Mutating a minibinder against a bacterial DUF3224 protein

The target was a bacterial protein containing a DUF3224 domain, and the sequence used may represent only one domain of it.

Target sequence: MATGKQVGEFSLKATSITLTPGPGGSVLVQGNFEGTSAAFGAILRTATFVSVGAKSGTFSVCAAAYLENGDTLTGNGQGTFESIGRHKWRLQELIDISDGRTFAVEGEIDLAARSWTGKIFERN

The site lay mainly across a set of beta strands and was approached by a 67-residue minibinder.

Starting binder sequence: MKYDFSKMSIELVSMFVGVSVEEVIEALNDPDKLKRADSEAYKFYVEVEGYIFYFDSNGRLYSIEEA

Computed backbone of the complex, before any changes:
Amino acid sequence: MATGKQVGEFSLKATSITLTPGPGGSVLVQGNFEGTSAAFGAILRTATFVSVGAKSGTFSVCAAAYLENGDTLTGNGQGTFESIGRHKWRLQELIDISDGRTFAVEGEIDLAARSWTGKIFERN
Amino acid sequence: MKYDFSKMSIELVSMFVGVSVEEVIEALNDPDKLKRADSEAYKFYVEVEGYIFYFDSNGRLYSIEEA
């Protein structure tokens, strides 16, 4: 659960997904996502999801925001995911931004829609 | 802590199960709760609130499983 003021949101679509065998019987799923945020402009995300035994797991993410004013922000984060049924997952994430800020992100991935939507919060 | 678990990983466990960071730290410092594993993927695991959290050799959260 996020603890600070909401500072933005995003809506992304998956553009490609790669599966590879991971260590310890895991499956690595790398997804590339693109879309927009009213607050942060054009968004690109690459995430690698790790799951051992199915319903929950972790992920890492590398992100970029291309703001309308021409500035670029980058971010690196980690998070958790948990199945909420019907090939949908709730995600919780902490991400460090290139300008020194850290955000919490609450999100949902919906496989049928190939979507990743999220809300971005200040951390307390 | 006896091992160097990342601050971000501790916070993620806290957020995932809804307990305080201090409670997670207590579990990671408890020799009866923190288990060592001989795996290429992870080196430690701990059960918190019905979930098993796996950590790699760098103290980063690697994976989660229902207990």
């Amino acid at each position: 659960m996020a603890t600070g003021k909401q500072v933005g949101e995003f809506s992304l679509k998956a553009t490609s997904i790669t599966l590879t065998p991971g260590p310890g019987g895991s499956v690595l799923v790398q997804g590339n996502f693109e879309g927009t945020s009213a607050a942060f402009g054009a968004i690109l995300r690459t995430a690698t999801f790790v799951s051992v035994g199915a319903k929950s797991g972790t992920f890492s993410v590398c992100a970029a925001a291309y703001l309308e004013n021409g500035d670029t922000l980058t971010g690196n984060g980690q998070g958790t995911f948990e199945s909420i049924g019907r090939h949908k997952w709730r995600l919780q994430e902490l991400i460090d931004i290139s300008d020194g800020r850290t955000f919490a992100v609450e999100g949902e991935i919906d496989l049928a829609a190939r979507s990743w939507t999220g809300k971005i919060f200040e951390r307390n | 802590m006896k091992y160097d678990f990342s601050k971000m990983s501790i916070e993620l466990v806290s957020m995932f199960v809804g307990v305080s960071v201090e409670e997670v730290i207590e579990a990671l410092n408890d020799p009866d709760k923190l288990k060592r594993a001989d795996s290429e993927a992870y080196k430690f695991y701990v059960e918190v609130e019905g979930y098993i959290f796996y950590f790699d050799s760098n103290g980063r959260l690697y994976s989660i499983e229902e207990a």

The binder's first helix lay against target Gln78, Gly79, Thr80 and Leu94, with charged Glu82 and Arg123 nearby, while its third strand ran beside target Ser56 to Thr58. Every structure and binding effect described here was predicted by computation, not measured. Each candidate was made by mutating the best binder so far, the incumbent, and was compared with it.

The first candidate was M8L+Y62H. Binder Met8 packed against target Gln78 and Leu94, while binder Tyr62 touched target Val50 and hydrogen-bonded to Pro23, Ser26 and Thr58. The predicted effect was negative. Leu8 preserved the methionine's contacts, but His62 kept only the backbone hydrogen bond to Thr58. The visible losses were at position 62, although neither mutation was tested alone.

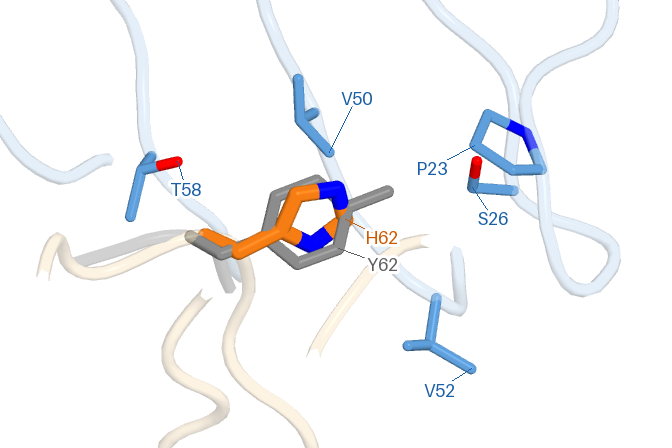
Y62H near target Pro23, Ser26, Val50 and Thr58, with the old side chain gray, the new one orange and target residues blue. Here and below, any dashes link polar atoms that lie close in one sampled model; some don't hold up in repeat predictions, and the text doesn't count them.

A41M+L61Y+I64K altered three contact residues. Binder Ala41 touched target Pro23, Leu61 touched Thr58, and Ile64 rested on Ser56, Gly57, Thr58 and Thr80. The combination was computed to be strongly unfavorable, and no reliable binding arrangement emerged. Crowding or a partly buried lysine charge could have been responsible, but the mutations could not be separated.

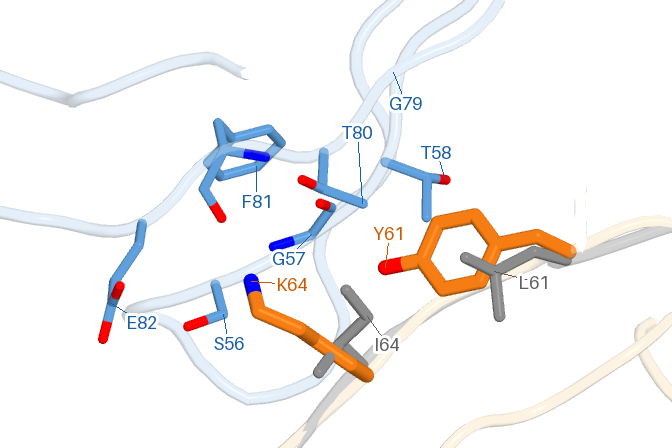
I64K and L61Y, overlaid on the earlier pose, near target Ser56, Gly57, Thr58 and Thr80.

M8R replaced the methionine lying on target Gln78 and Leu94. It was predicted to stabilize the complex and became the incumbent. Arg8 retained both contacts, adding a hydrogen bond to the backbone of target Leu94 and a salt bridge with Asp96. Arginine probably suited the position because its hydrocarbon stem could pack like methionine while its charged tip reached polar partners.

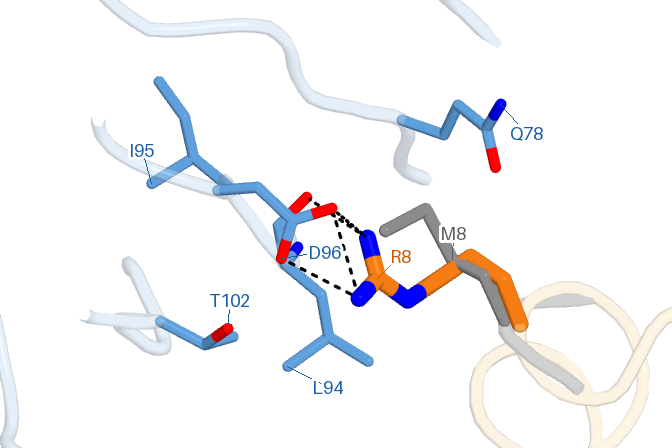
M8R beside target Gln78, Leu94 and Asp96.

L61H changed a binder loop residue that leaned on target Thr58. The computed effect was unfavorable. His61 only grazed the threonine, and the binder shifted, gaining packing through Leu12 and Phe16 but losing contacts with target Gln78, Gln92 and Leu94. The nonpolar leucine may have helped keep the whole binder seated.

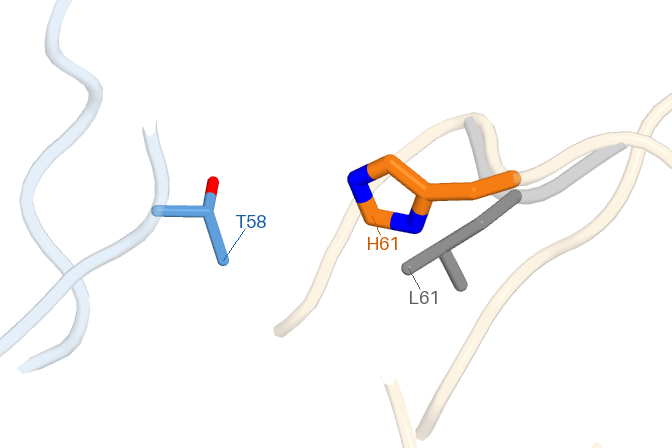
L61H beside target Thr58, with the old binder overlaid on the new pose.

In E11Y, tyrosine replaced a glutamate that packed on target Leu94 and formed a salt bridge with Arg123. The predicted effect was strongly negative. Tyr11 lay against Arg123, but both the charge pairing and the Leu94 contact were gone. A neutral ring was apparently a poor substitute for a carboxylate facing arginine.

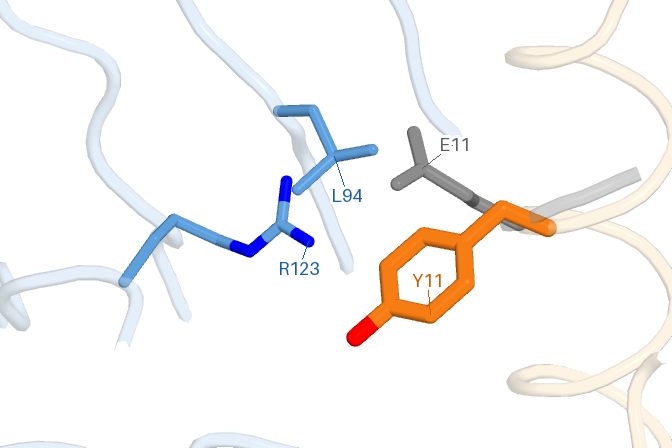
E11Y beside target Leu94 and Arg123.

L12F enlarged the binder leucine seated on target Gln78, Gly79 and Leu94. This was predicted to destabilize the complex greatly, and the binder could not be placed with confidence. Glycine has no side chain, so Gly79 probably left a shallow hollow that accommodated leucine but not a rigid aromatic ring.

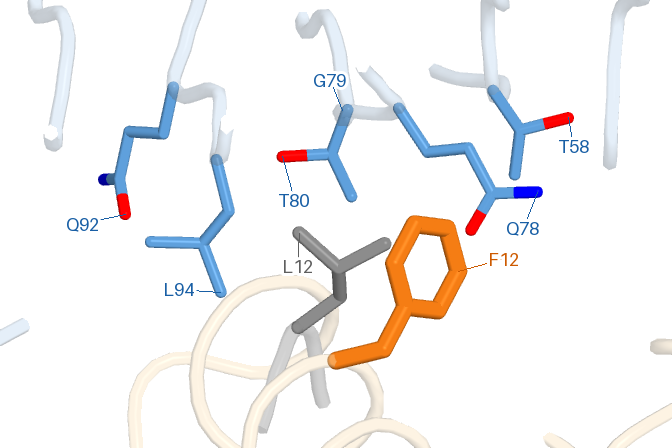
L12F near target Gln78, Gly79 and Leu94.

E40P put proline in a binder loop where glutamate touched target Pro23. The predicted effect was essentially neutral, and the incumbent stayed. Pro40 only brushed target Gly24, which suggested that the original contact contributed little.

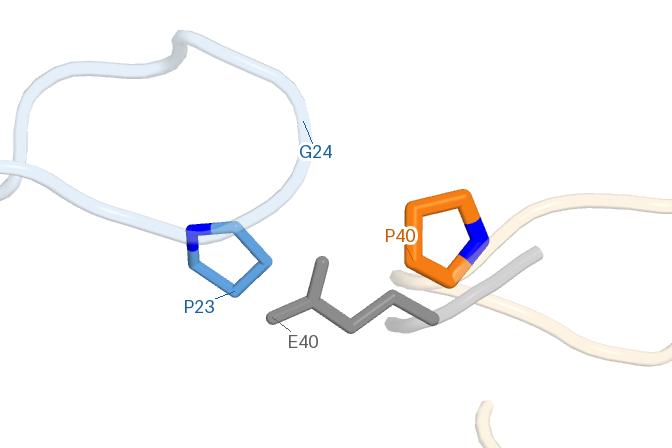
E40P near target Pro23 and Gly24.

R8L+M15V shortened two side chains on the helix. Binder Arg8 engaged target Gln78, Leu94 and Asp96, and Met15 contacted Gln92 and Leu94. The pair was computed to be highly unfavorable, with no dependable pose. Leucine could not form the salt bridge, but it had still packed at position 8 in the first candidate, so valine's short reach and weaker preference for helices may also have mattered.

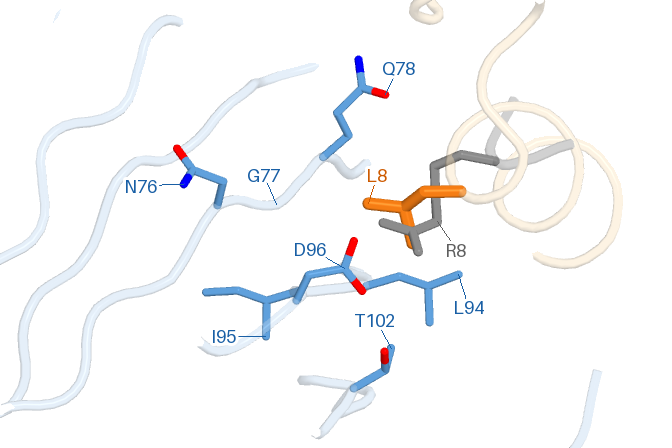
R8L near target Gln78, Leu94 and Asp96.

I64L exchanged isomers at the binder position covering target Ser56, Gly57, Thr58 and Thr80. Predicted stability hardly changed, and the mutation was not kept. Leu64 lost Thr58 but gained a backbone hydrogen bond to Ser56, while contacts from the helix to target Gln78 and Gln92 lapsed. This patch seemed to accept either aliphatic shape.

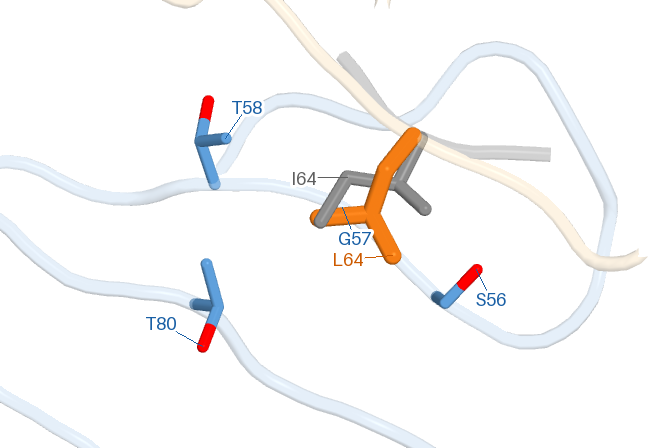
I64L against target Ser56, Gly57, Thr58 and Thr80.

R8Q+F16Q replaced both the arginine paired with target Asp96 and the phenylalanine lying on target Thr80 and Glu82. The computed effect was strongly negative. Gln8 hydrogen-bonded to target Asn76, Gln78 and Leu94, and Gln16 to Thr80. However, the salt bridges to Asp96 and Arg123 disappeared, and binder Glu11 and Leu12 left target Leu94. The new hydrogen bonds, which must compete with water, apparently could not repay the lost packing and charge pairing.

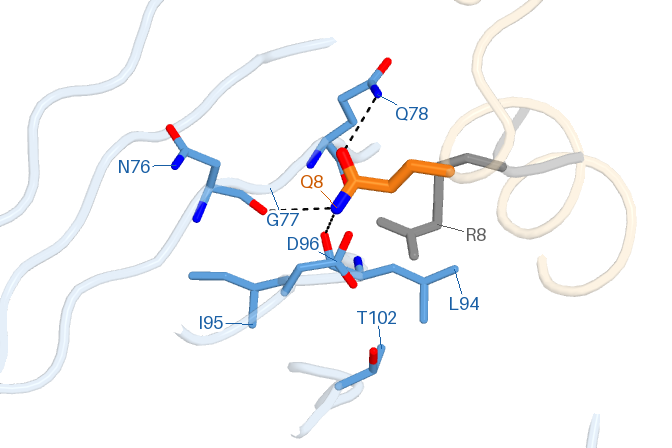
R8Q near target Asn76, Gln78, Leu94 and Asp96.

The next candidate was F16Y+E40R+Y51K. Binder Phe16 packed on target Thr80 and Glu82, Glu40 touched Pro23, and Tyr51 hydrogen-bonded to Glu82. Together the mutations were predicted to destabilize the complex. Tyr16 kept its packing and added hydrogen bonds to target Ser56 and Glu82, whereas Arg40 and Lys51 made no lasting contact. The cost could not be assigned to any one mutation.

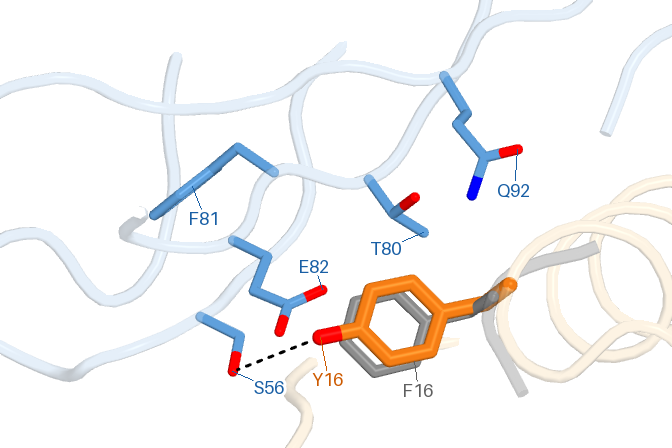
F16Y beside target Ser56, Thr80 and Glu82.

L12M+M15R+Y51D changed two binder residues packed on target Leu94, along with the tyrosine bonded to target Glu82. The predicted effect was negative. Met12 traded Leu94 for Thr80, and Asp51 found no stable partner. Arg15 still touched Leu94 but lost Gln92 and brought its positive charge close to target Arg123. Repulsion there was one plausible contributor.

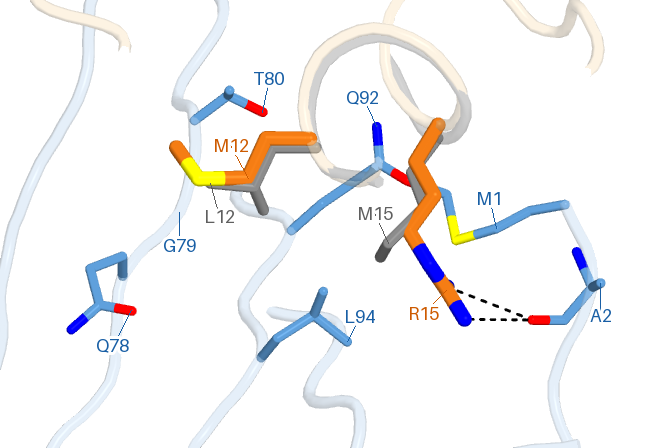
M15R and L12M near target Gln78, Gly79, Thr80, Gln92 and Leu94.

E40I offered a hydrophobic replacement for the loop glutamate beside target Pro23. It was computed to make no appreciable difference and was set aside. Ile40 scarcely reached the proline, although binder Phe16 gained a contact with target Ser56. Position 40 again appeared peripheral.

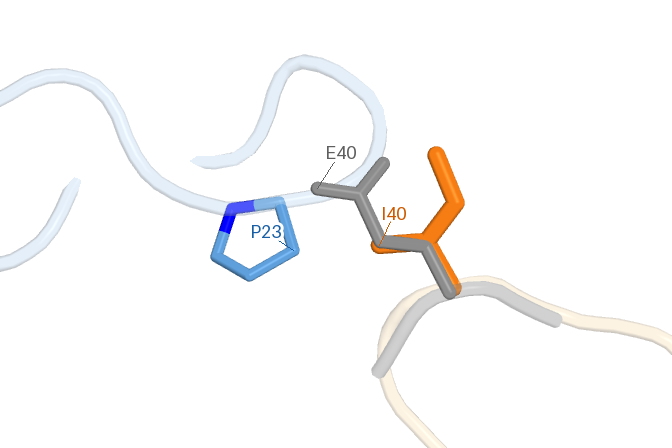
E40I near target Pro23.

V48I+G59L mutated a strand residue and a loop residue of the binder, neither in regular contact with the target. The predicted effect was positive, and this candidate became the incumbent. The new residues also stayed clear of the target, and the only added contact was between binder Tyr62 and target Pro23. The contacts did little to explain the gain, which may have arisen within the binder's own fold.

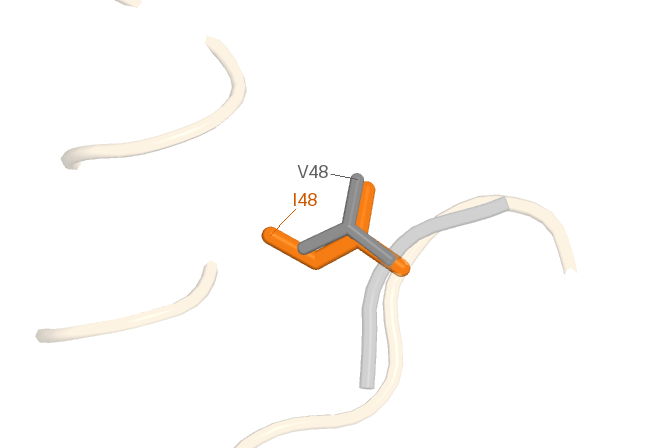
V48I, with no target residue close enough to be drawn.

R8Y placed an aromatic ring where arginine packed and hydrogen-bonded at target Gln78 and Leu94 and paired with Asp96, though it also lay near the like charge of Arg123. The mutation was predicted to be severely destabilizing, and no convincing pose was found. Tyrosine probably lacked both the flexibility to follow this surface and the charge to complement Asp96.

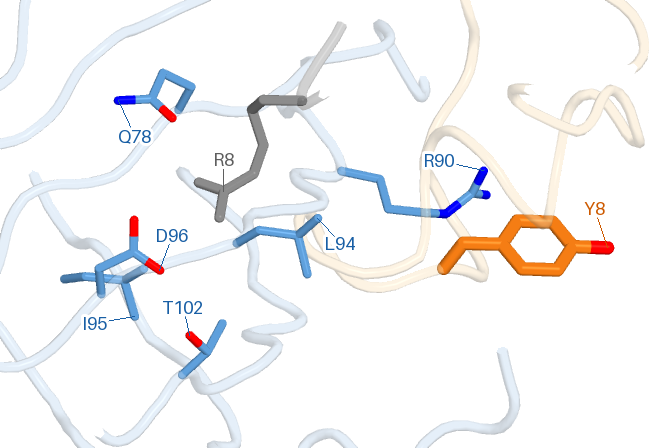
R8Y, overlaid on the earlier pose, near target Gln78, Leu94 and Asp96.

E11N substituted a shorter, neutral amide for the glutamate touching target Leu94 and Arg123. It was computed to be very unfavorable, leaving the binder's placement uncertain. Since both a large and a small neutral residue had now fared badly here, glutamate's charge and reach were the likely requirements.

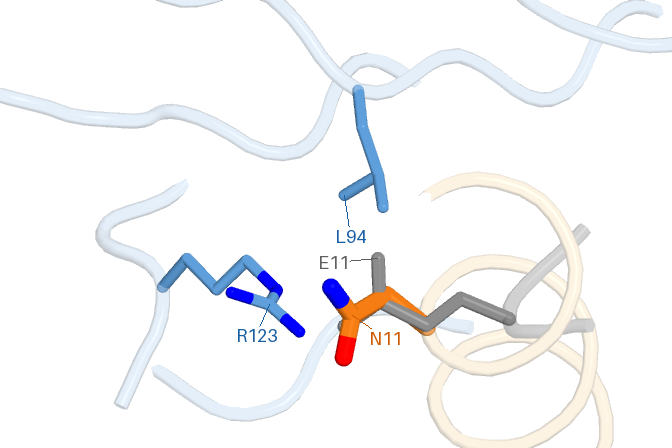
E11N near target Leu94 and Arg123.

R8K+L12Y+M15F changed three successive turns of the binder helix, all touching target Leu94, with Arg8 also reaching Asp96 and Leu12 covering Gly79. The predicted effect was sharply negative, and no trustworthy complex resulted. Tyr12 may have crowded the surface as Phe12 seemed to, so the candidate did not establish whether lysine could replace arginine.

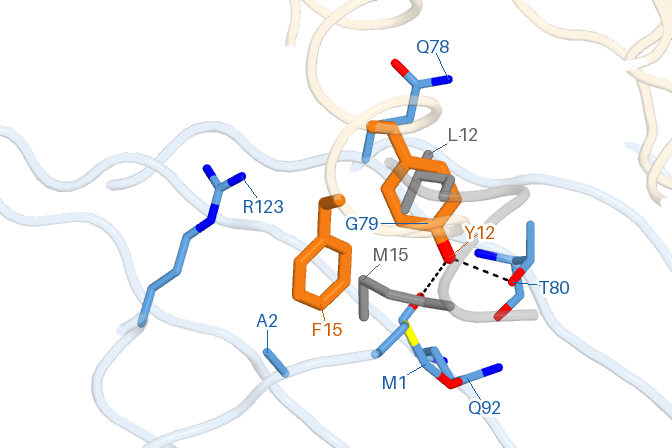
L12Y and M15F near target Gln78, Gly79, Thr80, Gln92 and Arg123.

Y51K+Y62L+E65D altered the binder's strands. Tyr51 hydrogen-bonded to target Glu82, Tyr62 contacted target Pro23, Ser26, Val50 and Thr58, and Glu65 had no consistent partner. The combination was computed to be favorable and became the incumbent. Leu62 retained only the Val50 packing and the backbone hydrogen bond to Thr58. Lys51 sat near the like charge of target Lys55, and Asp65 made no steady contact.

These contacts did not explain the gain, and no mutation could be credited alone. They did suggest that the hydrogen bonds of both tyrosine side chains were dispensable. His62 in the first candidate had also lost Val50, which may have been the more useful contact.

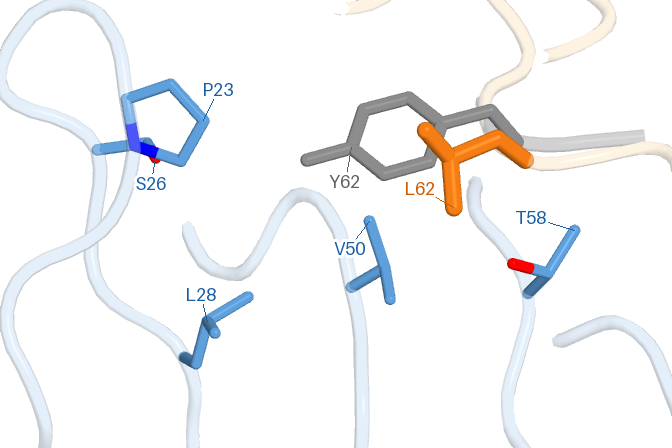
Y62L near target Pro23, Ser26, Val50 and Thr58.

F16T shrank the binder residue that spanned target Ser56, Thr80 and Glu82. It was predicted to destabilize the complex markedly. Thr16 made only a hydrogen bond to Thr80. Binder Lys51 gained a salt bridge with target Glu82, but binder Glu66 approached that same negative charge, and Glu11 lost its bridge to target Arg123. The ring's broad packing probably helped hold the helix in position.

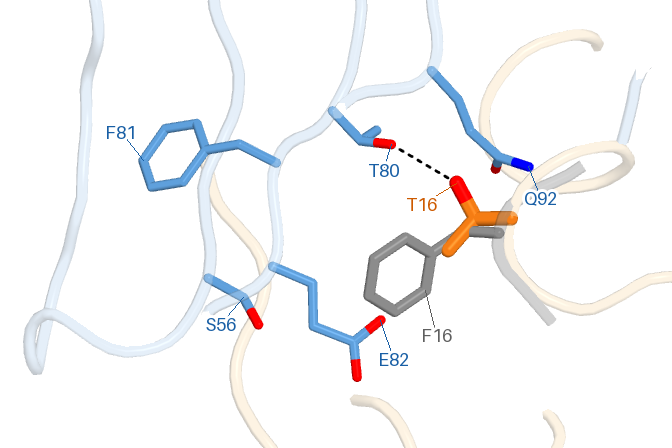
F16T beside target Ser56, Thr80 and Glu82.

The best design overall therefore carried M8R+V48I+Y51K+G59L+Y62L+E65D. Its interface was modelled with confidence, and its predicted binding was far more favorable than that of the starting binder.

Final binder sequence: MKYDFSKRSIELVSMFVGVSVEEVIEALNDPDKLKRADSEAYKFYVEIEGKIFYFDSNLRLLSIDEA

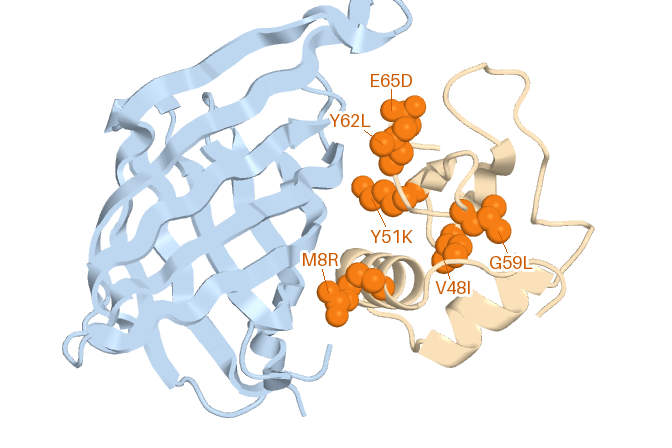
The final complex, with the target pale blue, the binder pale orange and side chains that differ from the start shown as orange spheres.

The predictions favored a binder helix that combined close packing around target Leu94 with complementary charges: arginine at binder position 8 for target Asp96, and glutamate at 11 for target Arg123. They also favored leucine at 12 over target Gly79 and an aromatic ring at 16 across target Thr80 and Glu82. Methionine remained at 15, although its replacements were tested only in combination. Alongside the helix, the preferred binder residues were leucine at 61 against target Thr58, a residue at 62 able to pack on target Val50, and isoleucine or leucine at 64. Position 40 was tolerant.

The changes to avoid, by these predictions, were neutral residues at 11, aromatic rings at 8 or 12, histidine at 61, small polar side chains at 16 and, less certainly, a positive charge at 15. Added hydrogen bonds were not favored when they came at the expense of the helix's packing and salt bridges.